# Side-chain replacements in a minibinder against Aquicella VirK

The site considered here on the VirK protein of Aquicella mixes hydrophobic side chains with charges of both signs and accessible backbone groups. A binder must cover the nonpolar surface without leaving the polar groups beside it stripped of water and short of partners. All structures and effects described here are computed predictions for the interface, and none has been measured.

The target sequence, possibly a single domain of the protein, is: MKIHSIGLKAAALVTGFISPVCMASQALTSYDQLLQALHQGDDVKAIVYFDKCVLKPLPGIKMLKAESDTGGTSTRINFSIFSHYKVKTDAGQERYVIATSNTILTEHAALGLVHAYGRLRVYEDNSAEFHAAYYDAKTYALKGGANYLCRISSGADDGAVVLKE

The starting 85-residue minibinder is: SSEVAALLAAAKAEGGSVRVQAIEPDPDDDPDGDTVDATLYYALIREDDGRRRSRIESVDSTLTRDEYAAYAALAEAYRRRVLGR

A model of the two together, with the target as the first chain:
Amino acid sequence: MKIHSIGLKAAALVTGFISPVCMASQALTSYDQLLQALHQGDDVKAIVYFDKCVLKPLPGIKMLKAESDTGGTSTRINFSIFSHYKVKTDAGQERYVIATSNTILTEHAALGLVHAYGRLRVYEDNSAEFHAAYYDAKTYALKGGANYLCRISSGADDGAVVLKE
Amino acid sequence: SSEVAALLAAAKAEGGSVRVQAIEPDPDDDPDGDTVDATLYYALIREDDGRRRSRIESVDSTLTRDEYAAYAALAEAYRRRVLGR
């Protein structure tokens, strides 16, 4: 059971200044909150809204058109399996990343049957990268994809990566 | 004037918004040439009945240097808004 404090229950207490905290699912708004939730064994899911990211095309690969009847170009990915590790920048500075990835054999409207690979990386500065790649189901030839440079949402329309537990 | 300008104008005329997300010159672009062959990446965004609909599209175009610079400035402004704040 997670304990999240919502509102001023401690301020309203009489005999039980320690009343039961209102247990509610909450958006996670930072790398630190994500790491804490994952270390506690919580299930965390992400929704990435690509139209709120900076698009970084893959060399030689054009992004194919996509349209969503549900109101946006987005994807969902879970941190059910994740890694937490250090990487070095080109300047030799170390920084931590939390990463998760998923591969699904699925039908793509323009590409047919593909392995759809998605990888979300979340950095200490609350920036994030999403890598999307579509591979031919038989040959694993890269057929489409893009990189997206994003930020974690604070709960407002200010970031593309919405984290929830 | 290009195919790009007409596409963006048509989208705005239909009540949507357009966000230029990136522009990439072809790898063999001659920086001293009068034009740039480039790919423009943009998002078309509407809100319908409280639902946000979007799609990300690309278009290849031959642009004058001034047109290319204008789209590059829009893409850079967007990048700063997303990443720098």

The binder meets the target with three strands and its second helix. The strands face target residues F50, D51, L55, P57, K62, M63 and T73, while the helix lies against C53, V54 and L149. Each trial is compared with the baseline, the best design up to that point.

## Trial 1: D37E

Binder D37, in strand 2, has no steady contact with the target. Lengthening it to glutamate makes the design far less likely to bind, by the model, and no reliable complex is predicted. The charge is unchanged, and the contacts do not explain the loss.

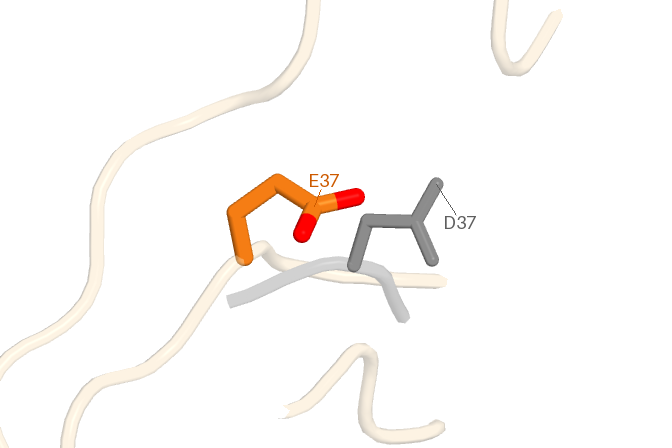
D37E, with no target residue near enough to draw; close-ups show old side chains in gray, new ones in orange and target residues in blue. Each close-up shows one of several predicted models, with close polar atoms joined by dashes; a bond that most other predictions lack is treated as absent in the text.

## Trial 2: D60L

Binder D60, in strand 3, forms a salt bridge with target K62. With leucine here, computed binding drops sharply and the model cannot place the binder with confidence. A hydrophobic side chain probably suits this charged surface poorly.

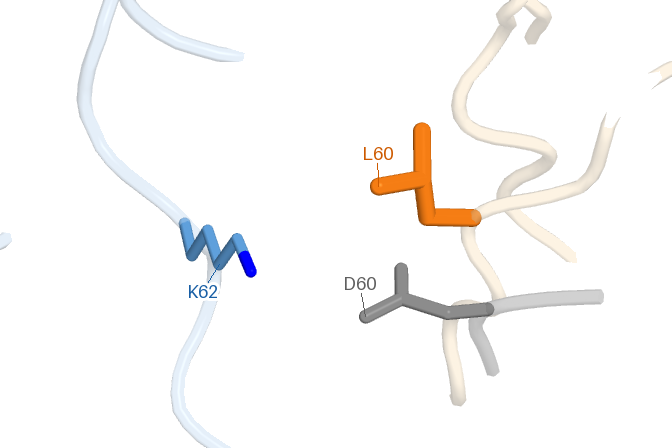
D60L beside target K62.

## Trial 3: Q21L + A43Q

Binder Q21, in strand 1, hydrogen-bonds to the backbone of target D51, a residue that A43 in strand 2 only grazes. The pair scores far below the baseline, with no dependable pose. One replacement removes a polar group and the other adds bulk, and this trial cannot separate their effects.

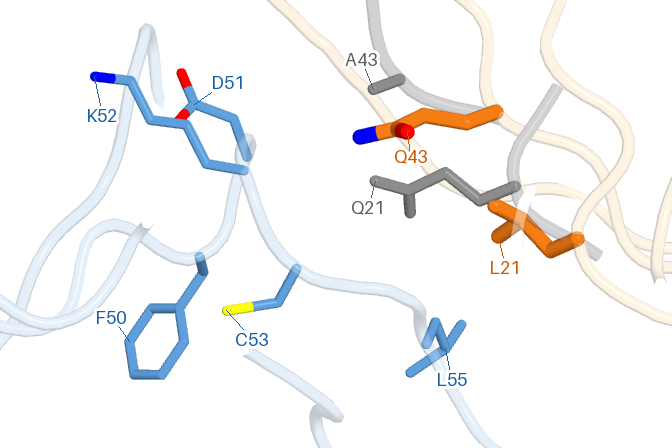
Q21L + A43Q with target F50, D51, K52, C53 and L55.

## Trial 4: Y71F

Binder Y71 lies in helix 2 and makes no lasting target contact. Removing its hydroxyl strengthens the modelled interaction, and Y71F enters the baseline. F71 also stays clear of the target, but binder Q21 shifts its hydrogen bonding from the backbone of target D51 to that of F50 and C53. The benefit is presumably indirect, perhaps through packing within the binder.

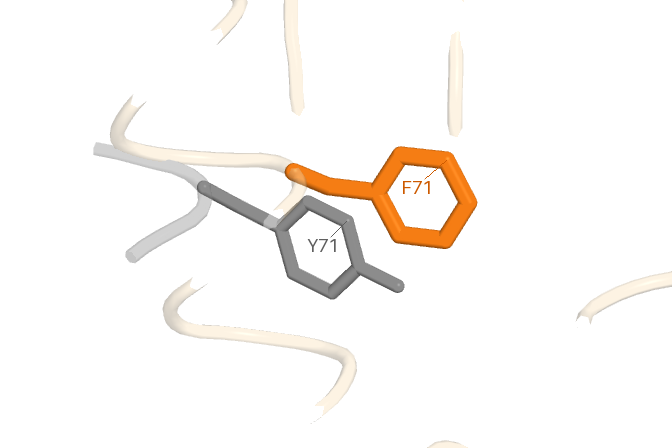
Y71F, with no target residue close enough to show.

## Trial 5: D60E

In the new baseline, binder D60 only brushes target K62. Glutamate leaves computed binding essentially unchanged, and D60 is retained. E60 has no steady target contact, so a firm salt bridge seems unnecessary. Together with D60L, this suggests that acidic or polar character matters more here than exact reach.

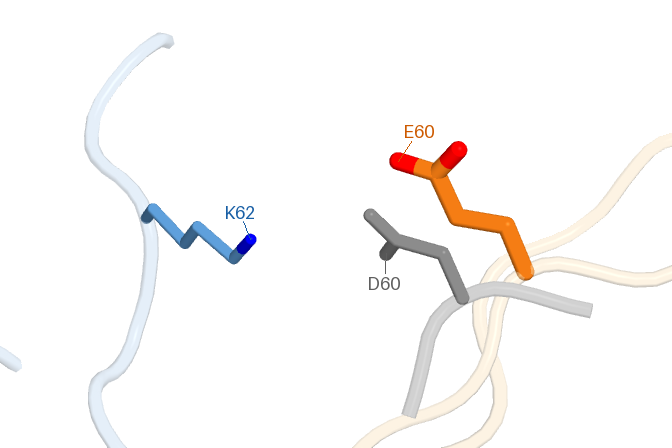
D60E near target K62.

## Trial 6: R79V

Binder R79, in helix 2, packs against target V54. The valine variant is much less likely to bind, by the model, and has no well-defined pose. Arginine's long aliphatic stem can serve as a packing surface, which valine may be too short to supply. Its branching also suits helices poorly.

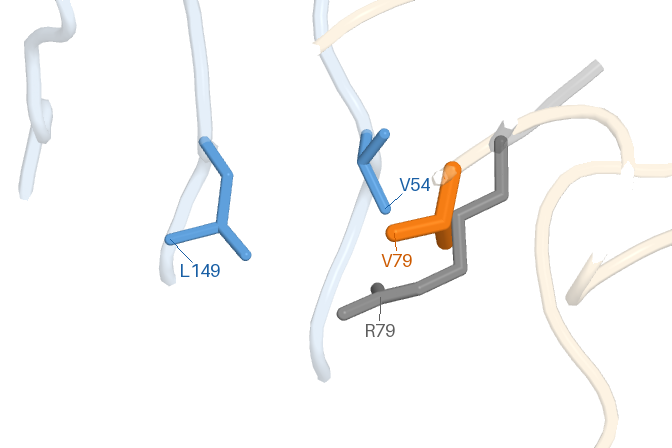
R79V with target V54 and L149.

## Trial 7: E24F + S54T

Binder E24, in strand 1, rests on target P57. Binder S54, in strand 3, packs against target D51 and hydrogen-bonds to both D51 and T73. The modelled interaction gets much weaker, and the placement becomes uncertain. Either the new ring or threonine's extra methyl could crowd a close fit, but neither is tested alone.

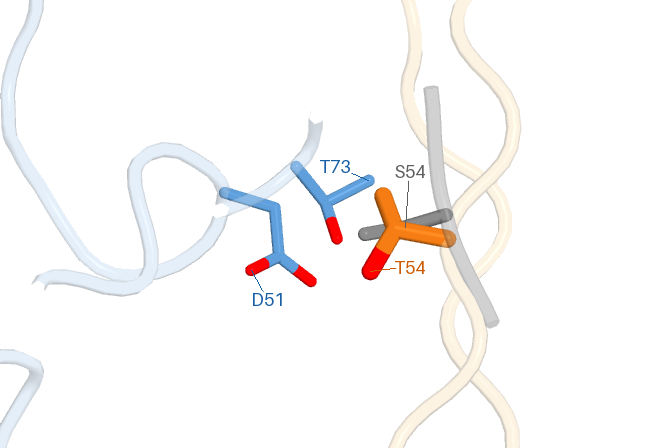
S54T with target D51 and T73.

## Trial 8: Y41K + I45V

Both positions lie in binder strand 2, where Y41 covers target L55, P57 and M63 and I45 makes marginal contact with target D51. Computed binding falls steeply, leaving no credible complex. Exchanging an aromatic ring for a charge on a hydrophobic patch is the likelier cause, although I45V may contribute.

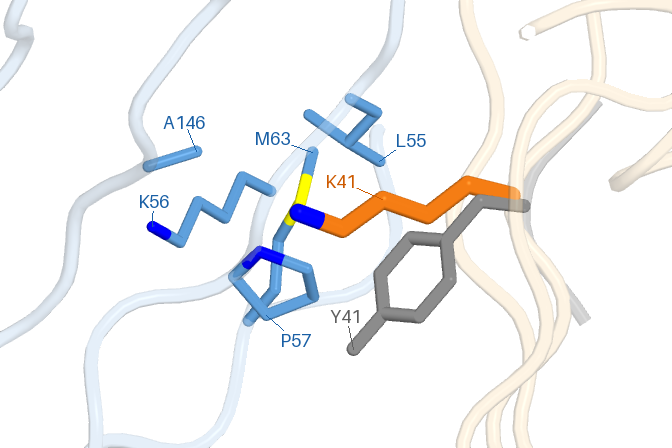
Y41K with target residues including L55, P57 and M63.

## Trial 9: Q21M + L83R

Binder Q21 hydrogen-bonds to the backbone of target F50 and C53, while L83 in helix 2 packs against target V54 and L149. This variant scores far below the baseline and yields no trustworthy pose. Arginine beside those nonpolar residues is a plausible liability, but the effect of Q21M is mixed in with it.

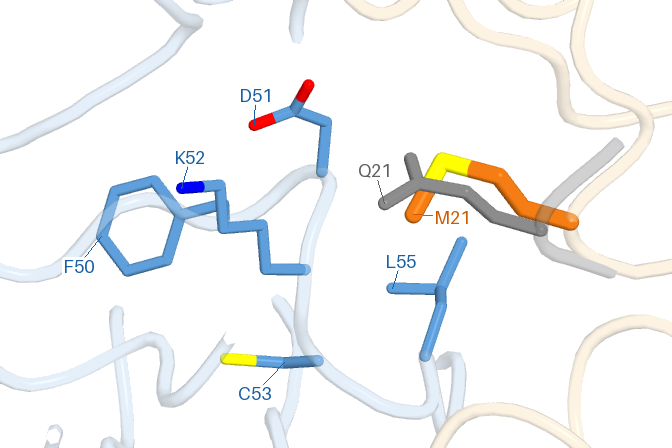
Q21M with target F50, D51, K52, C53 and L55.

## Trial 10: R52L

Binder R52, in strand 3, forms a salt bridge with target D51 while lying against the like-charged target K52. Leucine weakens the modelled interaction. L52 holds no steady contact, although binder Q21 gains a hydrogen bond to the target D51 backbone and binder D26 pairs with target K62. The arginine's attraction to D51 apparently outweighs any repulsion from the lysine.

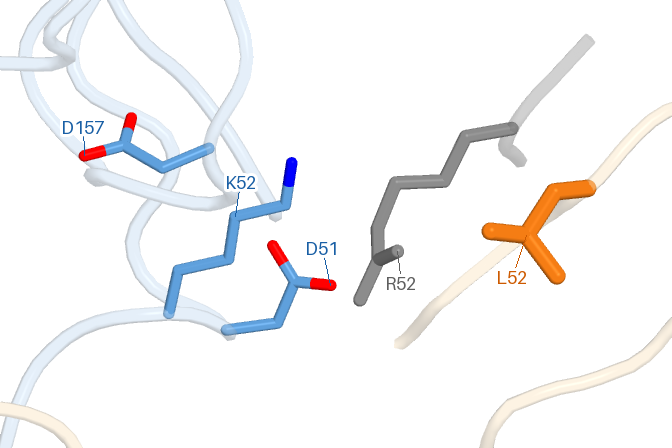
R52L with target D51, K52 and D157.

## Trial 11: I56F + R79Y

Binder I56, in strand 3, packs on target F50, and binder R79 on target V54. With aromatic residues at both positions, computed binding goes down greatly and no pose is convincing. Rigid rings may not fit where the aliphatic chains do, though either replacement could be responsible.

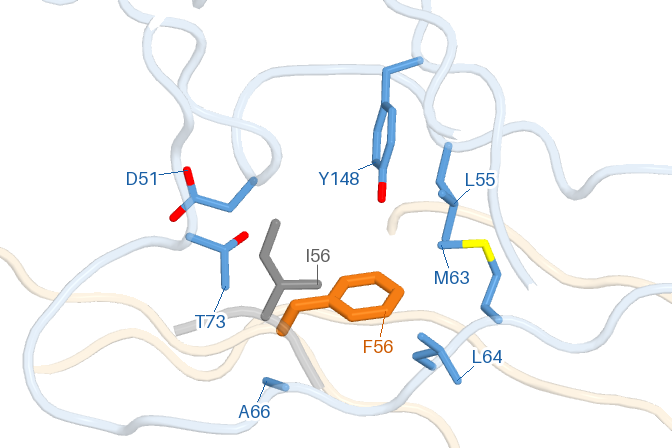
I56F with target residues including D51, L55, M63 and T73.

## Trial 12: Q21L + D66E

Binder Q21 hydrogen-bonds to the backbone of target F50 and C53, whereas D66 in helix 2 has no stable target contact. The design is more likely to bind, by the model, and both replacements are carried forward. L21 packs against target L55, binder I56 gains contact with target D51, and E66 stays out of the interface.

Hydrophobic packing may repay the lost hydrogen bonds, but glutamate could also help by stabilizing the helix. Since Q21L is accommodated here, A43Q becomes the main suspect in trial 3, although the baseline has changed in between.

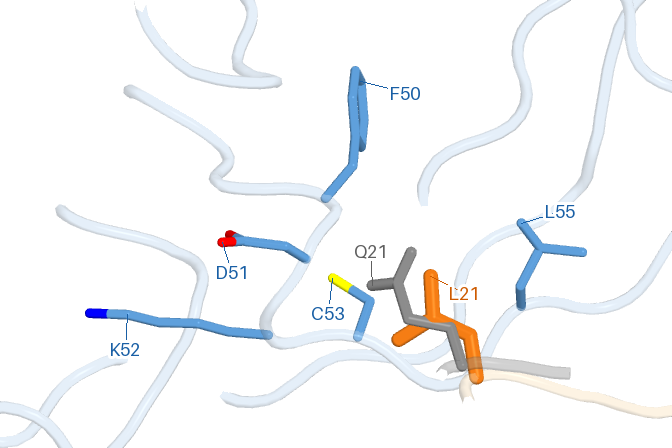
Q21L with target F50, D51, K52, C53 and L55.

## Trial 13: Y78H

Binder Y78, in helix 2, packs on target C53 and V54 and hydrogen-bonds to the backbone of D51 and C53. Histidine scores about level with the baseline, so tyrosine stays. H78 keeps the packing and the bond to C53, and also touches target K52. Binder R19 gains a salt bridge with target D51 and binder V82 meets target C53, while binder I56 loses contact with D51. A smaller polar ring seems able to fill much the same role.

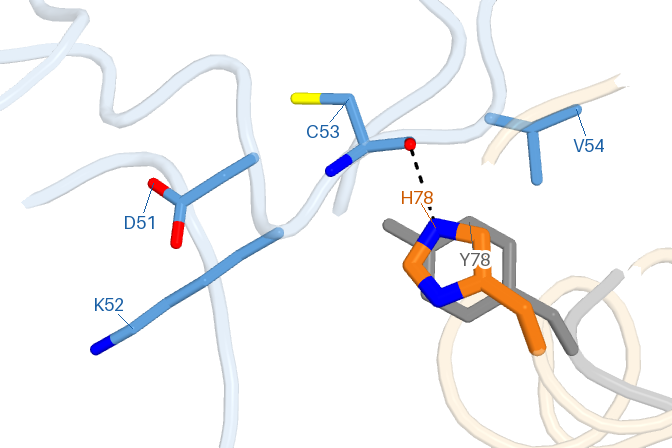
Y78H with target D51, K52, C53 and V54.

## Trial 14: Y41E

Binder Y41 lies across target L55, P57 and M63. Glutamate makes the modelled interaction far weaker, with no settled binding mode. This single replacement supports the reading of trial 8: the patch appears to need a broad nonpolar face, which neither charged side chain provides.

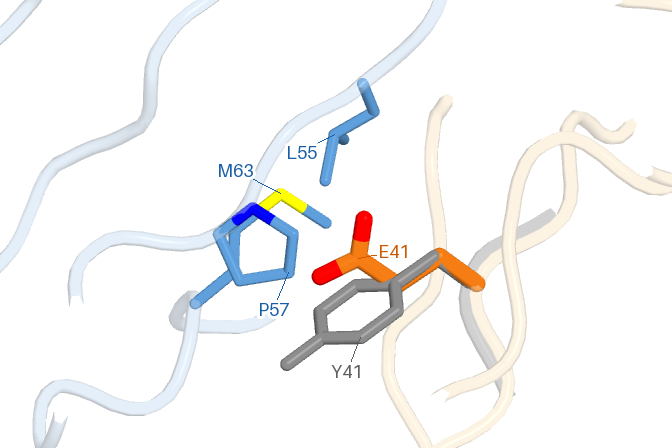
Y41E with target L55, P57 and M63.

## Trial 15: L21M + Y78H

Binder L21 packs on target L55, and binder Y78 combines packing on target C53 and V54 with backbone hydrogen bonds. Computed binding holds roughly steady, and the baseline is kept. M21 touches target D51 and L55, while H78 packs on target K52 and bonds to the C53 backbone. Because Y78H alone is neutral, methionine appears an adequate substitute for leucine. This points toward L83R as the difficulty in trial 9.

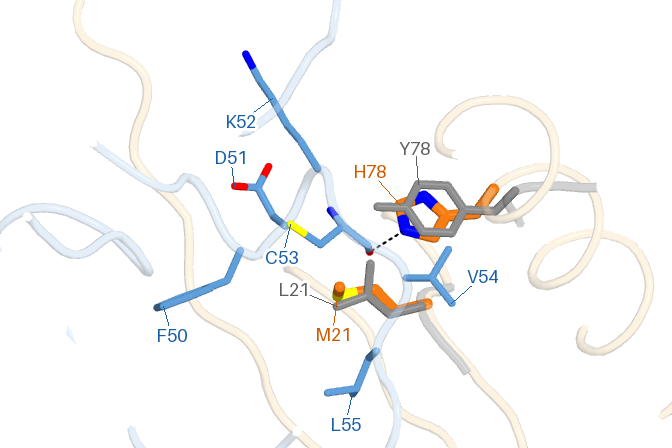
L21M + Y78H with target F50, D51, K52, C53, V54 and L55.

## Trial 16: A22S

Binder A22, in strand 1, packs against target L55. Serine raises computed binding and joins the baseline. S22 hydrogen-bonds to the backbone of L55, and binder V82 gains contact with target C150. The hydroxyl probably supplies a backbone partner while adding little bulk.

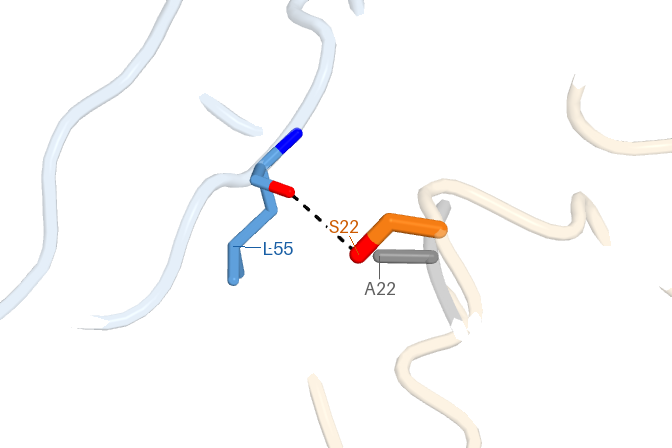
A22S beside target L55.

## Trial 17: E24D + I45T

Binder E24 packs on target P57, and binder I45 lightly touches target D51. The pair scores below the baseline and is set aside. D24 still meets P57, but T45 has no steady contact. Binder L21 loses its packing on target L55, and the salt bridge to target D51 passes from binder R52 to binder R19. These shifts may account for the decline, but cannot be assigned to either replacement.

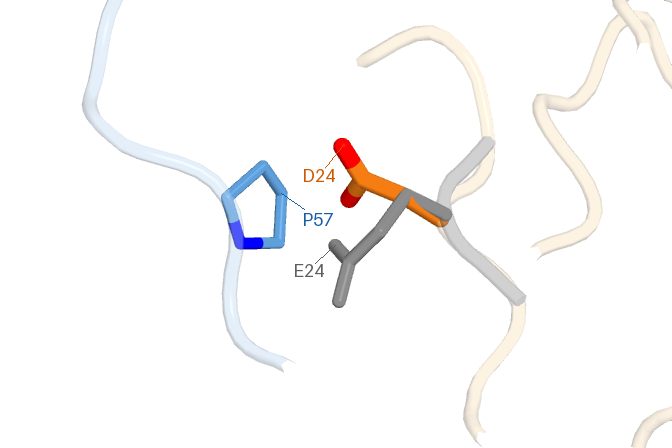
E24D beside target P57.

## Trial 18: R19L

Binder R19, in strand 1, hydrogen-bonds to the backbone of target D51. With leucine, the design is far less likely to bind, by the model. L19 scarcely reaches D51, binder L21 loses its packing on that residue, and binder Y78 loses a hydrogen bond to the target K52 backbone. Arginine's long hydrogen-bonding side chain probably helps hold the neighbouring contacts in place.

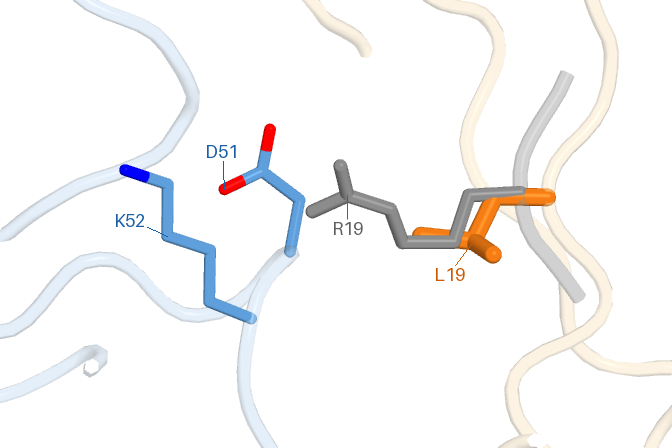
R19L with target D51 and K52.

## The resulting design and the demands of the site

The best design is that of trial 16, carrying Q21L + A22S + D66E + Y71F. It scores far above the starting design, and its interface is predicted with confidence.

Its sequence is: SSEVAALLAAAKAEGGSVRVLSIEPDPDDDPDGDTVDATLYYALIREDDGRRRSRIESVDSTLTREEYAAFAALAEAYRRRVLGR

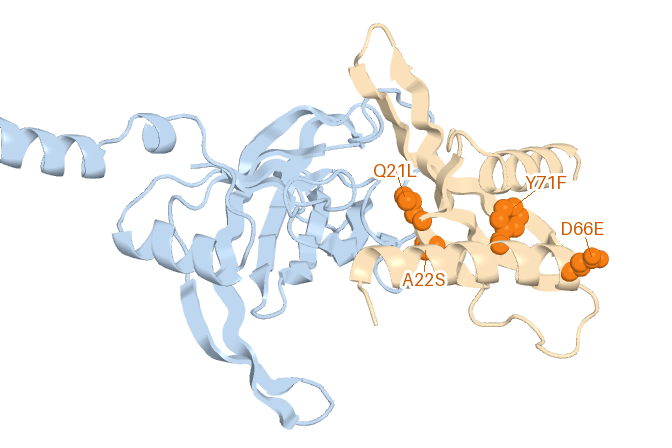
The final complex, with the target in pale blue, the binder in pale orange and side chains that differ from the start as orange spheres.

The predictions favor nonpolar cover for the target's hydrophobic surfaces. Binder position 41 suits an aromatic residue over target L55, P57 and M63, and position 21 accepts leucine or methionine against L55. Binder I56 meets target F50 and M63. From the helix, R79, V82 and L83 surround target V54, with L83 extending to L149.

Around this packing, the predictions favor well-placed polar groups. Binder R19 and R52 engage the backbone and carboxylate of target D51, assisted by binder S54. Serine at binder position 22 bonds to the target L55 backbone, and tyrosine or histidine at 78 to that of C53. Binder D26, T39 and D60 face target K62, with either acid tolerated at 60, and binder R55 pairs with target D69.

The model disfavors a charge at binder position 41, leucine at 19, 52 or 60, and valine at 79. Added bulk at 24, 43, 54 or 56 and a charge at 83 are suspect, though tested only in pairs. Positions without target contacts also deserve care, since computed binding rises with Y71F and falls sharply with D37E.